# Designing a nanobody against XisI

Target, XisI from Cyanophyceae: MAQLEKYRNSIKKVLTEYHKWVSGSANLDQESCLVFDEIHDQYFWLFMGWEGKKKIRNIQVHIRIKNDKIYIEEDWTEEGIANELLTEGVPKEDIVLAFHDPESRKFTEFAVV

Starting nanobody (VHH), numbered sequentially along the chain: QVQLQESGGGLVQPGGSLRLSCAASGSTSSIYVMGWYRQVPGKERELVATITTYGRTTFADSARGRFTISRGNAKNTVYLQMNNLKPEDTAVYYCWSLGLNLYTADTWGQGTQVTVSS

Backbone model:
Amino acid sequence: MAQLEKYRNSIKKVLTEYHKWVSGSANLDQESCLVFDEIHDQYFWLFMGWEGKKKIRNIQVHIRIKNDKIYIEEDWTEEGIANELLTEGVPKEDIVLAFHDPESRKFTEFAVV
Amino acid sequence: QVQLQESGGGLVQPGGSLRLSCAASGSTSSIYVMGWYRQVPGKERELVATITTYGRTTFADSARGRFTISRGNAKNTVYLQMNNLKPEDTAVYYCWSLGLNLYTADTWGQGTQVTVSS
């Protein structure tokens, strides 16, 4: 399997596991949604629905592939998507914590770009 | 949310030593980097030292060779050992952390004063 295809599969696996975990909830006001665009490598996990009278679309995770690296653009998970990807075998140098500014990324063992 | 609490600051003579401690509490499981910045009034905060959960350290040039950074058990305490202190080390020292999610993004403590003077 090509490296990029392995990364796509790892991303989908991680997000699908979160989606399955929350789908056991009987919350009629909000719905867990996965959006995978494998052509442009954009991957979302989000909630759509209502908080009271307020319509919401709350992105929990946004991941994209850019320049053969996995960019985590948004991450509201407790354990961190980066940890999940490391468990799947993605090397640190191919993960960008894109929700941190580039200067802060320099203090990590993850890629800056 | 993460809260950071510094301790160990104070007044010390030139050539002396201090050990700063920082304890993290709250949602600490995704904290990846902890470290220290310092600030002299009227200047920007500047890096002193960092340490990752895997033990990789970074030091500012001014701290290299005189300061060491280490982690406590359970990954939610960090220590800064400051030796051979000089008057120019006088500053407010801030604990800082960086996490793997947006709940534990860029977090700062309240600061602890270090004063190096006769």
């Amino acid at each position: 399997m090509a490296q990029l295809e392995k990364y796509r599969n790892s991303i989908k696996k991680v997000l699908t596991e979160y989606h399955k975990w929350v789908s056991g909830s009987a919350n009629l006001d909000q719905e867990s949604c996965l959006v995978f665009d494998e052509i442009h490598d954009q991957y979302f996990w989000l909630f759509m629905g209502w908080e009271g009278k307020k319509k919401i679309r709350n992105i929990q995770v946004h991941i994209r592939i850019k320049n053969d690296k996995i960019y985590i653009e948004e991450d509201w998970t407790e354990e961190g998507i980066a940890n999940e990807l490391l468990t799947e075998g993605v090397p640190k140098e191919d993960i960008v914590l894109a929700f941190h500014d580039p200067e802060s990324r320099k203090f990590t063992e993850f890629a800056v770009v | 949310q993460v809260q950071l609490q510094e301790s160990g600051g104070g007044l010390v003579q030139p050539g002396g030593s201090l050990r700063l401690s920082c304890a993290a509490s709250g949602s600490t499981s995704s904290i990846y980097v902890m470290g220290w910045y310092r600030q002299v009034p009227g200047k920007e905060r500047e890096l002193v030292a960092t340490i990752t959960t895997y033990g990789r350290t970074t030091f500012a040039d001014s701290a290299r060779g005189r300061f060491t950074i280490s982690r406590g058990n359970a990954k939610n305490t960090v220590y800064l050992q400051m030796n051979n202190l000089k008057p120019e080390d006088t500053a407010v020292y801030y604990c800082w952390s960086l996490g793997l999610n947006l709940y534990t993004a860029d977090t700062w403590g309240q600061g602890t004063q270090v004063t190096v003077s006769s």

All structures and binding effects described here are model predictions and should not be taken as experimental findings.

## Trial 1: G99W

G99W put a large aromatic side chain into the binder's CDR3. The starting design, which served as the first baseline, could not be placed reliably on the target, so G99 had no known partners. The variant showed reduced predicted binding. Its placement was also uncertain, leaving no contacts to explain the result.

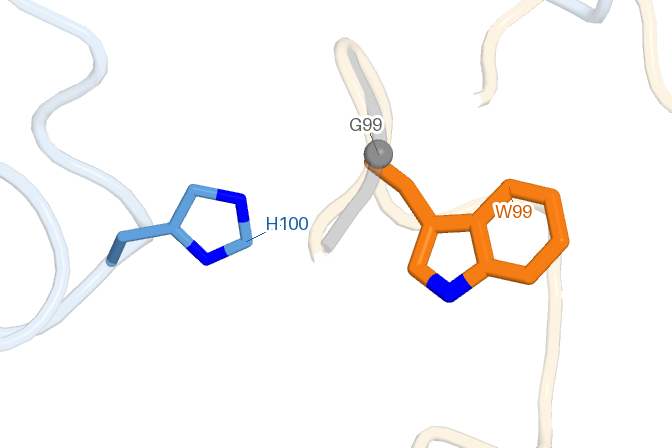
G99W near target H100, with the old side chain in gray, the new one in orange and target residues in blue. The close-ups each come from a single predicted structure, whose polar contacts are dashed; some don't hold up in repeat predictions, and the text doesn't count them.

## Trial 2: T52N, L102V and Y103F

T52N in CDR2 was combined with L102V and Y103F in CDR3, all at positions without established contacts. The predicted verdict was an impaired binder. No dependable binding mode emerged, and the loss could not be assigned to any one mutation.

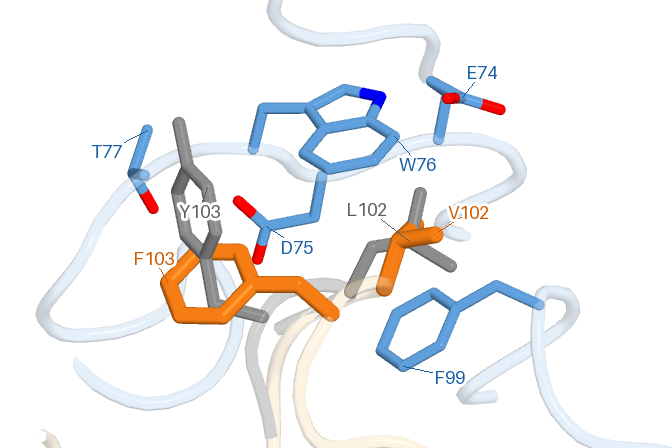
L102V and Y103F with target E74, D75, W76, T77 and F99.

## Trial 3: S30F, V33P and Y54R

S30F and V33P added an aromatic ring and a backbone constraint to CDR1, while Y54R gave CDR2 a positive charge. The partners of the old residues were unknown. Together, the mutations made predicted binding weaker. The model still did not settle on a complex, so the cause remained open.

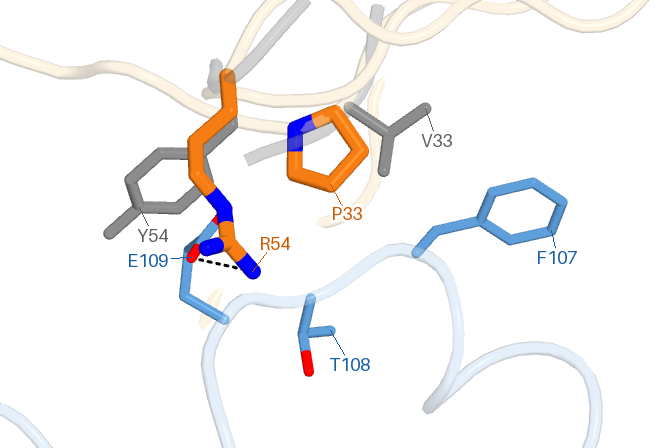
Y54R and V33P with target F107, T108 and E109, the old binder laid onto the new pose.

## Trial 4: N101Y, L102I and Y103R

N101Y, L102I and Y103R rewrote three consecutive CDR3 residues whose contacts were still undefined. This variant showed reduced binding in the model. Its position on the target was too uncertain to suggest why.

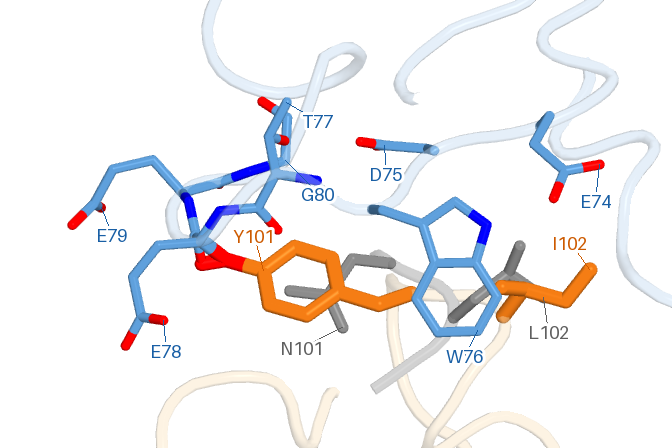
N101Y and L102I beside the target stretch from E74 to G80.

## Trial 5: T50D and Y54N

T50D introduced an acid into CDR2, and Y54N replaced an aromatic ring with a small amide. Neither old residue had an assigned partner. The model rated the pair as an impaired binder, again without a trustworthy interface to interpret.

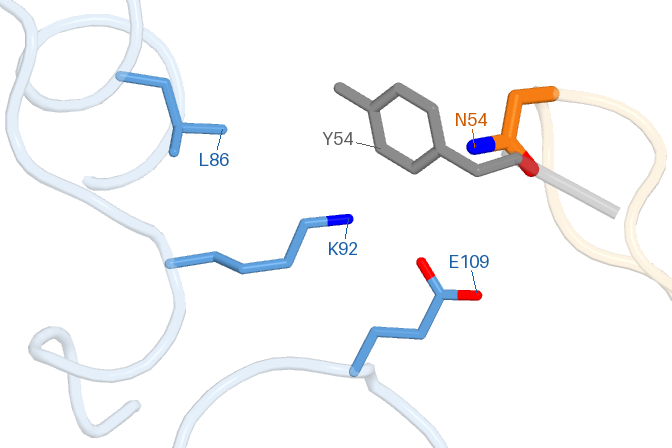
Y54N with target L86, K92 and E109.

## Trial 6: N101T

N101T exchanged a CDR3 asparagine of unknown contacts for threonine. The mutation made predicted binding stronger, and the variant became the baseline.

The nanobody now took up a defined position. T101 packed against target D75 and T77 and formed a hydrogen bond with the T77 backbone. Threonine combines a hydroxyl with a compact, branched side chain, which may have both steadied CDR3 and suited this polar stretch of the target.

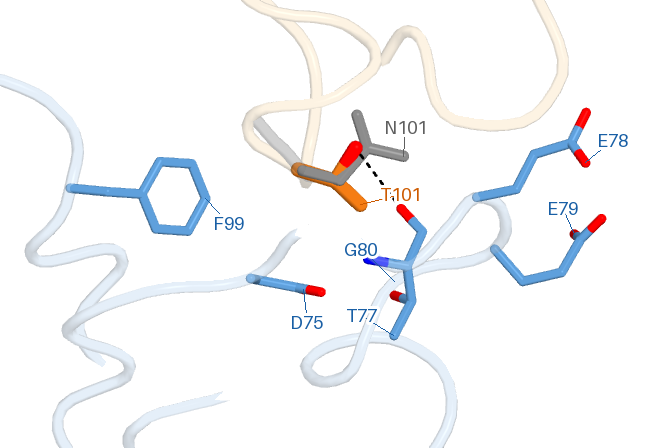
N101T with target D75, T77, E78, E79, G80 and F99.

## Trial 7: Y32F, L102Y and Y103V

Y32F in CDR1 accompanied L102Y and Y103V in CDR3. Y32 had lain against target T108, E109 and F110, hydrogen bonding to E109. L102 had packed against target E74, D75, W76 and F99 and shared a backbone hydrogen bond with D75, while Y103 had rested on target T77 and E78.

The variant showed greatly reduced predicted binding and could no longer be placed reliably. The missing hydroxyl at 32, extra bulk at 102 and smaller surface at 103 were all possible causes.

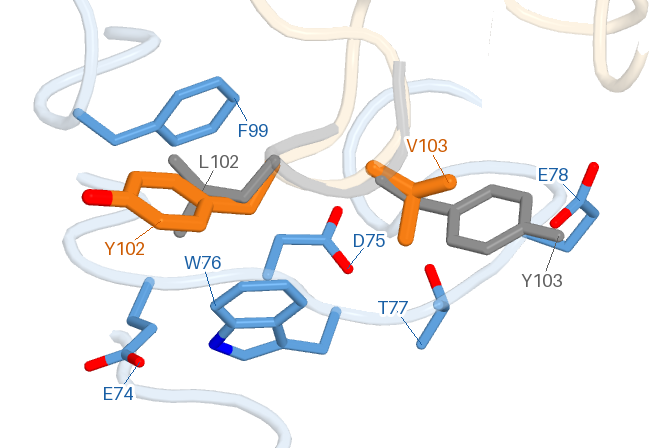
L102Y and Y103V with target E74 through E78 and F99.

## Trial 8: L98P and G99S

L98P and G99S altered neighboring CDR3 residues. L98 had packed against target H100 and S104, and the G99 backbone had hydrogen bonded to H100.

The predicted verdict was an impaired binder, with no clear binding mode. Proline restricts the backbone, and serine lacks glycine's freedom, so either could have disturbed the loop shape that met target H100.

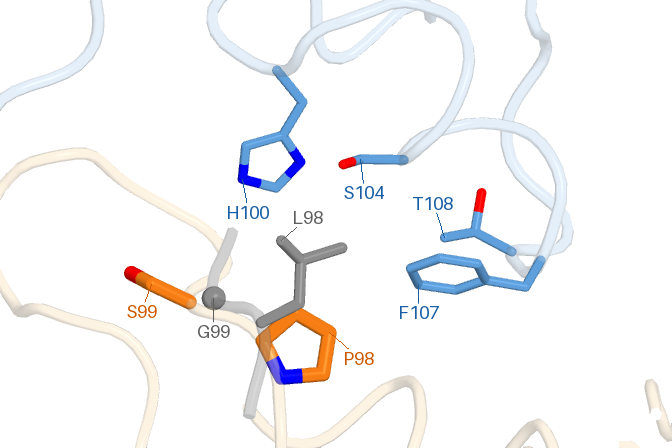
G99S and L98P with target H100, S104, F107 and T108.

## Trial 9: L102A

L102A trimmed the CDR3 leucine that touched target E74, D75, W76 and F99 down to a methyl group. This made predicted binding weaker.

A102 kept the backbone hydrogen bond with target D75 and still touched W76, but the other packing disappeared. A new hydrogen bond from binder Y32 to the target E109 backbone did not make up the difference. The site appeared to need a side chain long enough to reach target F99.

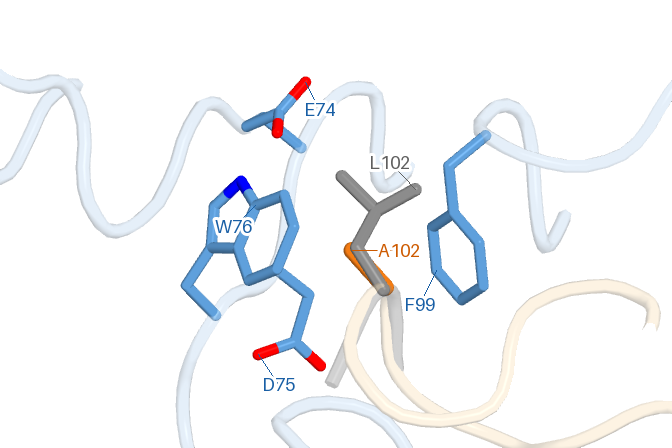
L102A with target E74, D75, W76 and F99.

## Trial 10: R56I

R56I replaced a CDR2 arginine that hydrogen bonded to the backbone of target K106 and T108 and packed against E109. The variant showed a large drop in predicted binding and lost its defined placement.

Arginine can reach backbone carbonyls and donate hydrogen bonds to them, and its charge complements a nearby glutamate. Isoleucine offers neither property, which probably explained the loss.

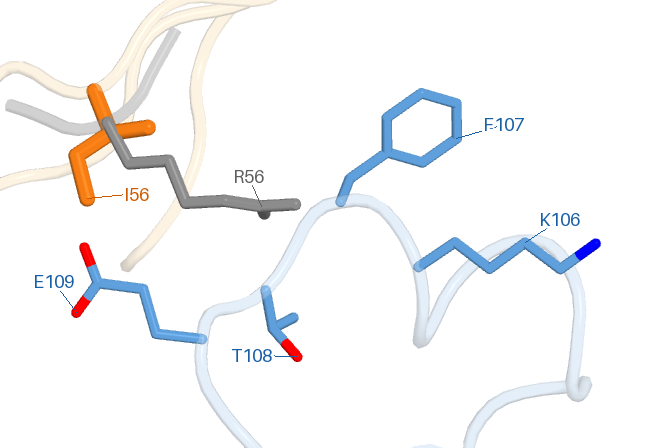
R56I with target K106, F107, T108 and E109.

## Trial 11: L102F

L102F put an aromatic ring in place of the leucine lying against target E74, D75, W76 and F99. The model judged this an impaired binder and gave no dependable complex.

Although target W76 and F99 are aromatic, a rigid ring may have been too bulky to fit beside them while the binder backbone paired with D75. Together with L102A, this suggested a preference for intermediate size.

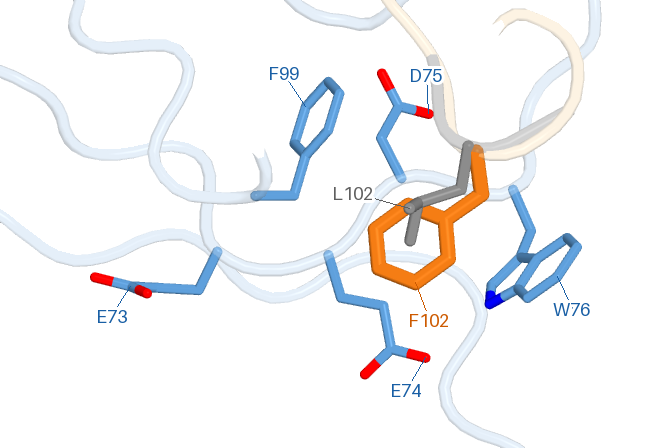
L102F with target E73, E74, D75, W76 and F99.

## Trial 12: L100V

L100V shortened the CDR3 leucine that packed against target L97 and F110. It made predicted binding much weaker, and the binder's position became uncertain.

Valine is also hydrophobic, but it is shorter and branches closer to the backbone. Reach and shape therefore seemed to matter at this nonpolar patch, beyond hydrophobicity alone.

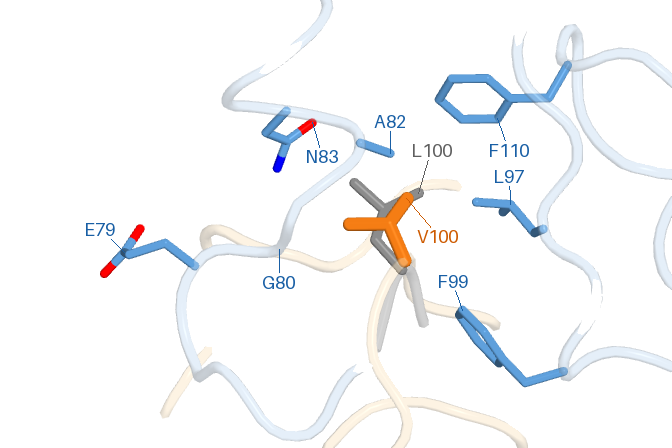
L100V with nearby target residues, including L97, F99 and F110.

## Trial 13: A105D

A105D added a negative charge at a CDR3 position with no persistent target contact. The variant showed improved predicted binding and became the baseline.

D105 made no lasting contact either, but the interface shifted elsewhere. Binder S29 gained packing and a hydrogen bond with target E78, and binder Y32 reached target L97. Binder V33 lost its contact with target F107, as did binder Y54 with target K92. The benefit may have been indirect, since the contacts at 105 did not explain it.

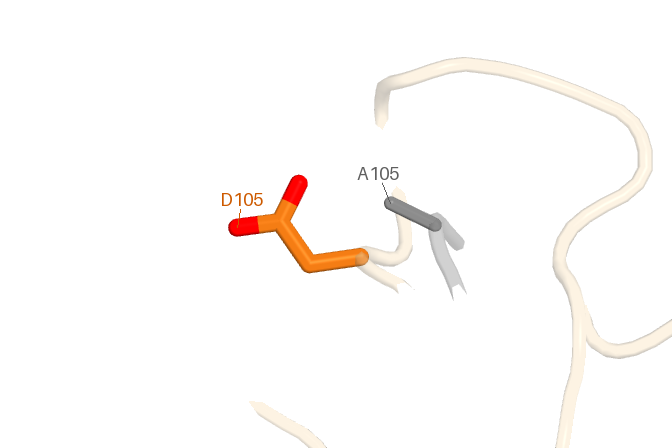
A105D, with no target residue close enough to be drawn.

## Trial 14: G55S

G55S added a side chain to a CDR2 glycine that only grazed target E109. The predicted verdict was an impaired binder.

S55 found no consistent partner, and neighboring R56 stopped packing against target T108. Glycine may have allowed a turn that positioned the arginine well.

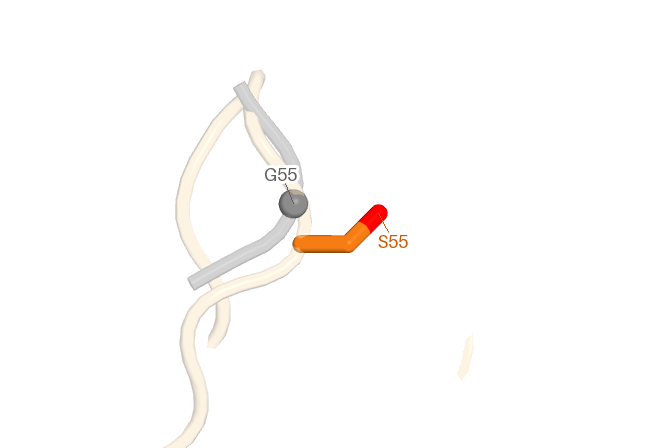
G55S, with no target residue near enough to appear.

## Trial 15: T58I and D106N

T58I changed a CDR2 residue that packed against target F107, and D106N neutralized a CDR3 residue that brushed target H100. Together they made predicted binding stronger, and both were carried forward.

I58 and N106 kept the same partners, while binder V33 regained contact with target F107. A larger nonpolar surface at 58 plausibly suited that aromatic ring, although its contribution could not be separated from that of D106N.

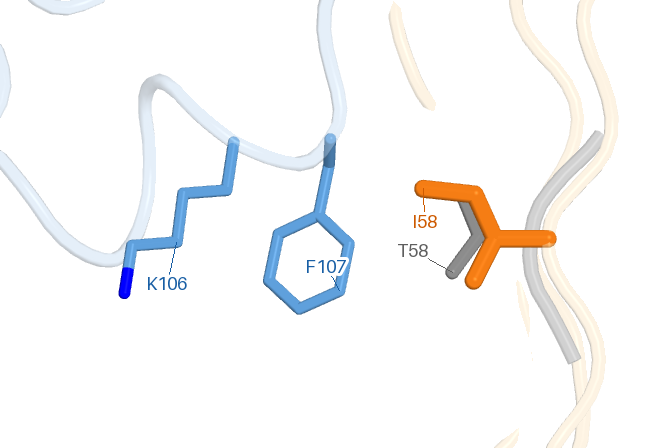
T58I with target K106 and F107.

## Trial 16: Y32D, Y54S and L102N

Y32D, Y54S and L102N changed one residue in each CDR. Y32 had packed against target L97, T108 and F110 and hydrogen bonded to E109. Y54 had touched target E109 and hydrogen bonded to N83. L102 had contacted target E74, W76 and F99 and paired with the D75 backbone.

The variant showed improved predicted binding and became the baseline. D32 only skimmed target T108 and F110, while S54 hydrogen bonded to E109. N102 kept the backbone pairing, added a hydrogen bond to the target D75 backbone, and packed against D75, W76 and F99. Elsewhere, binder S29 switched from target E78 to E79, and binder S30 lost its bond to the E78 backbone. Binder V33 gained contact with target T108, and binder Y103 with target W76.

Asparagine is close to leucine in size and can also hydrogen bond, which may have suited this site. However, none of the three mutations was tested alone.

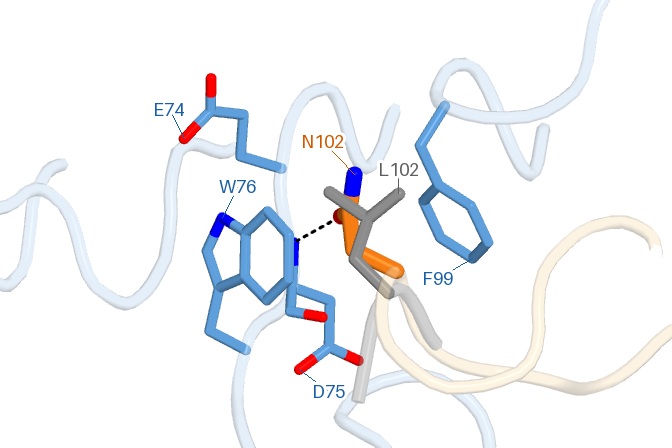
L102N with target E74, D75, W76 and F99.

## Trial 17: Y103I

Y103I replaced the CDR3 tyrosine that now rested on target W76. The model rated it a roughly equivalent binder, and the baseline kept Y103.

I103 also packed against target W76, suggesting that this contact needed nonpolar surface more than a ring or a hydroxyl.

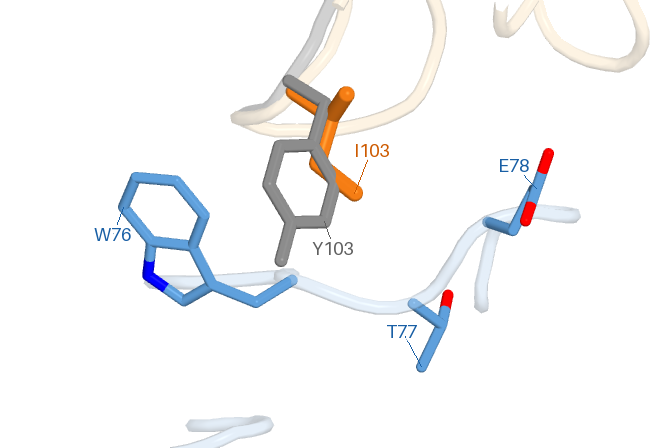
Y103I with target W76, T77 and E78.

## Trial 18: S30L, T52Y and T101Y

S30L, T52Y and T101Y enlarged a small polar residue in each CDR. S30 had lightly touched target E78 and E79, T52 had packed against and hydrogen bonded to target E109, and T101 had lain against target D75.

The mutations made predicted binding much weaker, leaving no reliable placement. Crowding or loss of the T52 hydrogen bond could have been responsible. The earlier variant containing Y101 had also fared poorly, but neither trial isolated that residue.

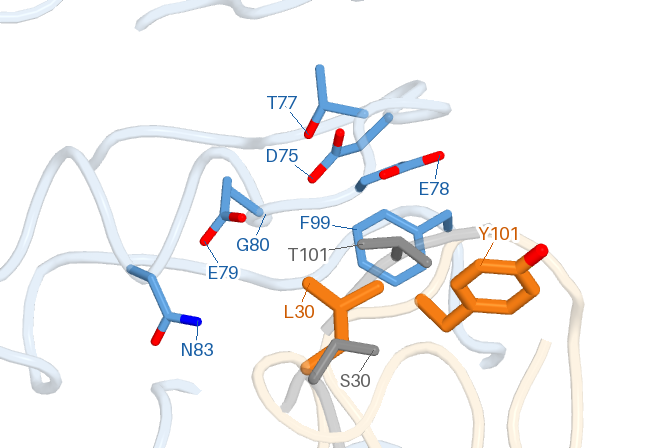
T101Y and S30L with nearby target residues, including D75, T77, E78 and E79.

## Trial 19: L98R and L100R

L98R and L100R placed positive charges in CDR3, where L98 had packed against target H100 and S104, and L100 against target F110. The variant showed sharply reduced predicted binding, and the model could not position it with confidence.

Burying charged groups where leucines had packed was probably costly. This agreed with the sensitivity seen for L100V, although L98R may also have contributed.

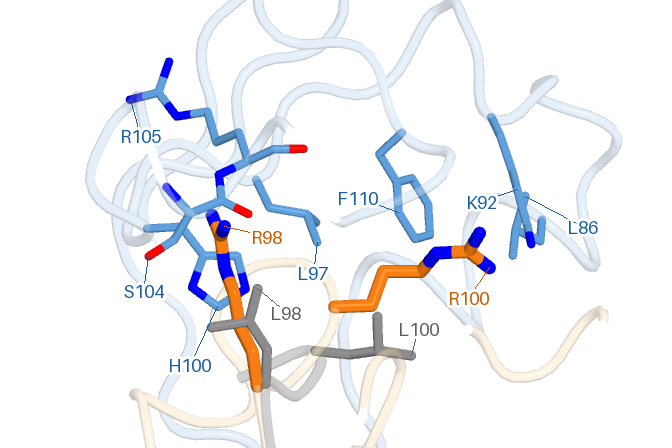
L100R and L98R with target residues including L97, H100, S104 and F110, the variant laid onto the earlier design's pose.

## What XisI wants from a binder

The best design came from trial 16 and carried Y32D, Y54S, T58I, N101T, L102N, A105D and D106N. Its predicted binding was far better than that of the start, and its interface was modelled with confidence.

Final sequence: QVQLQESGGGLVQPGGSLRLSCAASGSTSSIDVMGWYRQVPGKERELVATITTSGRTIFADSARGRFTISRGNAKNTVYLQMNNLKPEDTAVYYCWSLGLTNYTDNTWGQGTQVTVSS

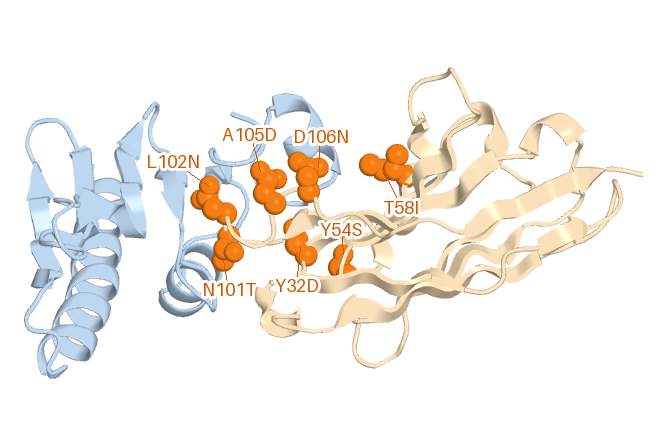
The final complex, with the target in pale blue, the binder in pale orange and side chains that differ from the start as orange spheres.

The predictions favored a CDR3 that combined backbone hydrogen bonds with closely fitted side chains. Binder L100 covered target F110, while binder L98, G99 and, in the final model, D105 engaged target H100. Along target D75 and W76, the preferred binder residues were threonine at 101, a medium-sized residue able to pair with the D75 backbone at 102, and either tyrosine or isoleucine at 103.

Around target F107, the favored design offered a largely nonpolar surface formed by V33, framework L47, T50, I58 and W96. Beside it, hydrogen bond donors suited the target: binder T52 and S54 met E109, and binder R56 reached the T108 backbone. Binder S29 supplied another hydrogen bond, to target E79.

The clearest single changes to avoid, according to the predictions, were shortening L100 and replacing R56 with a nonpolar residue. The models also disfavored alanine or phenylalanine at 102, serine in place of G55, and tryptophan at 99 in the starting design. Combined mutations argued more tentatively against charge at 98 and 100, proline at 98, and bulky residues at 52 and 101.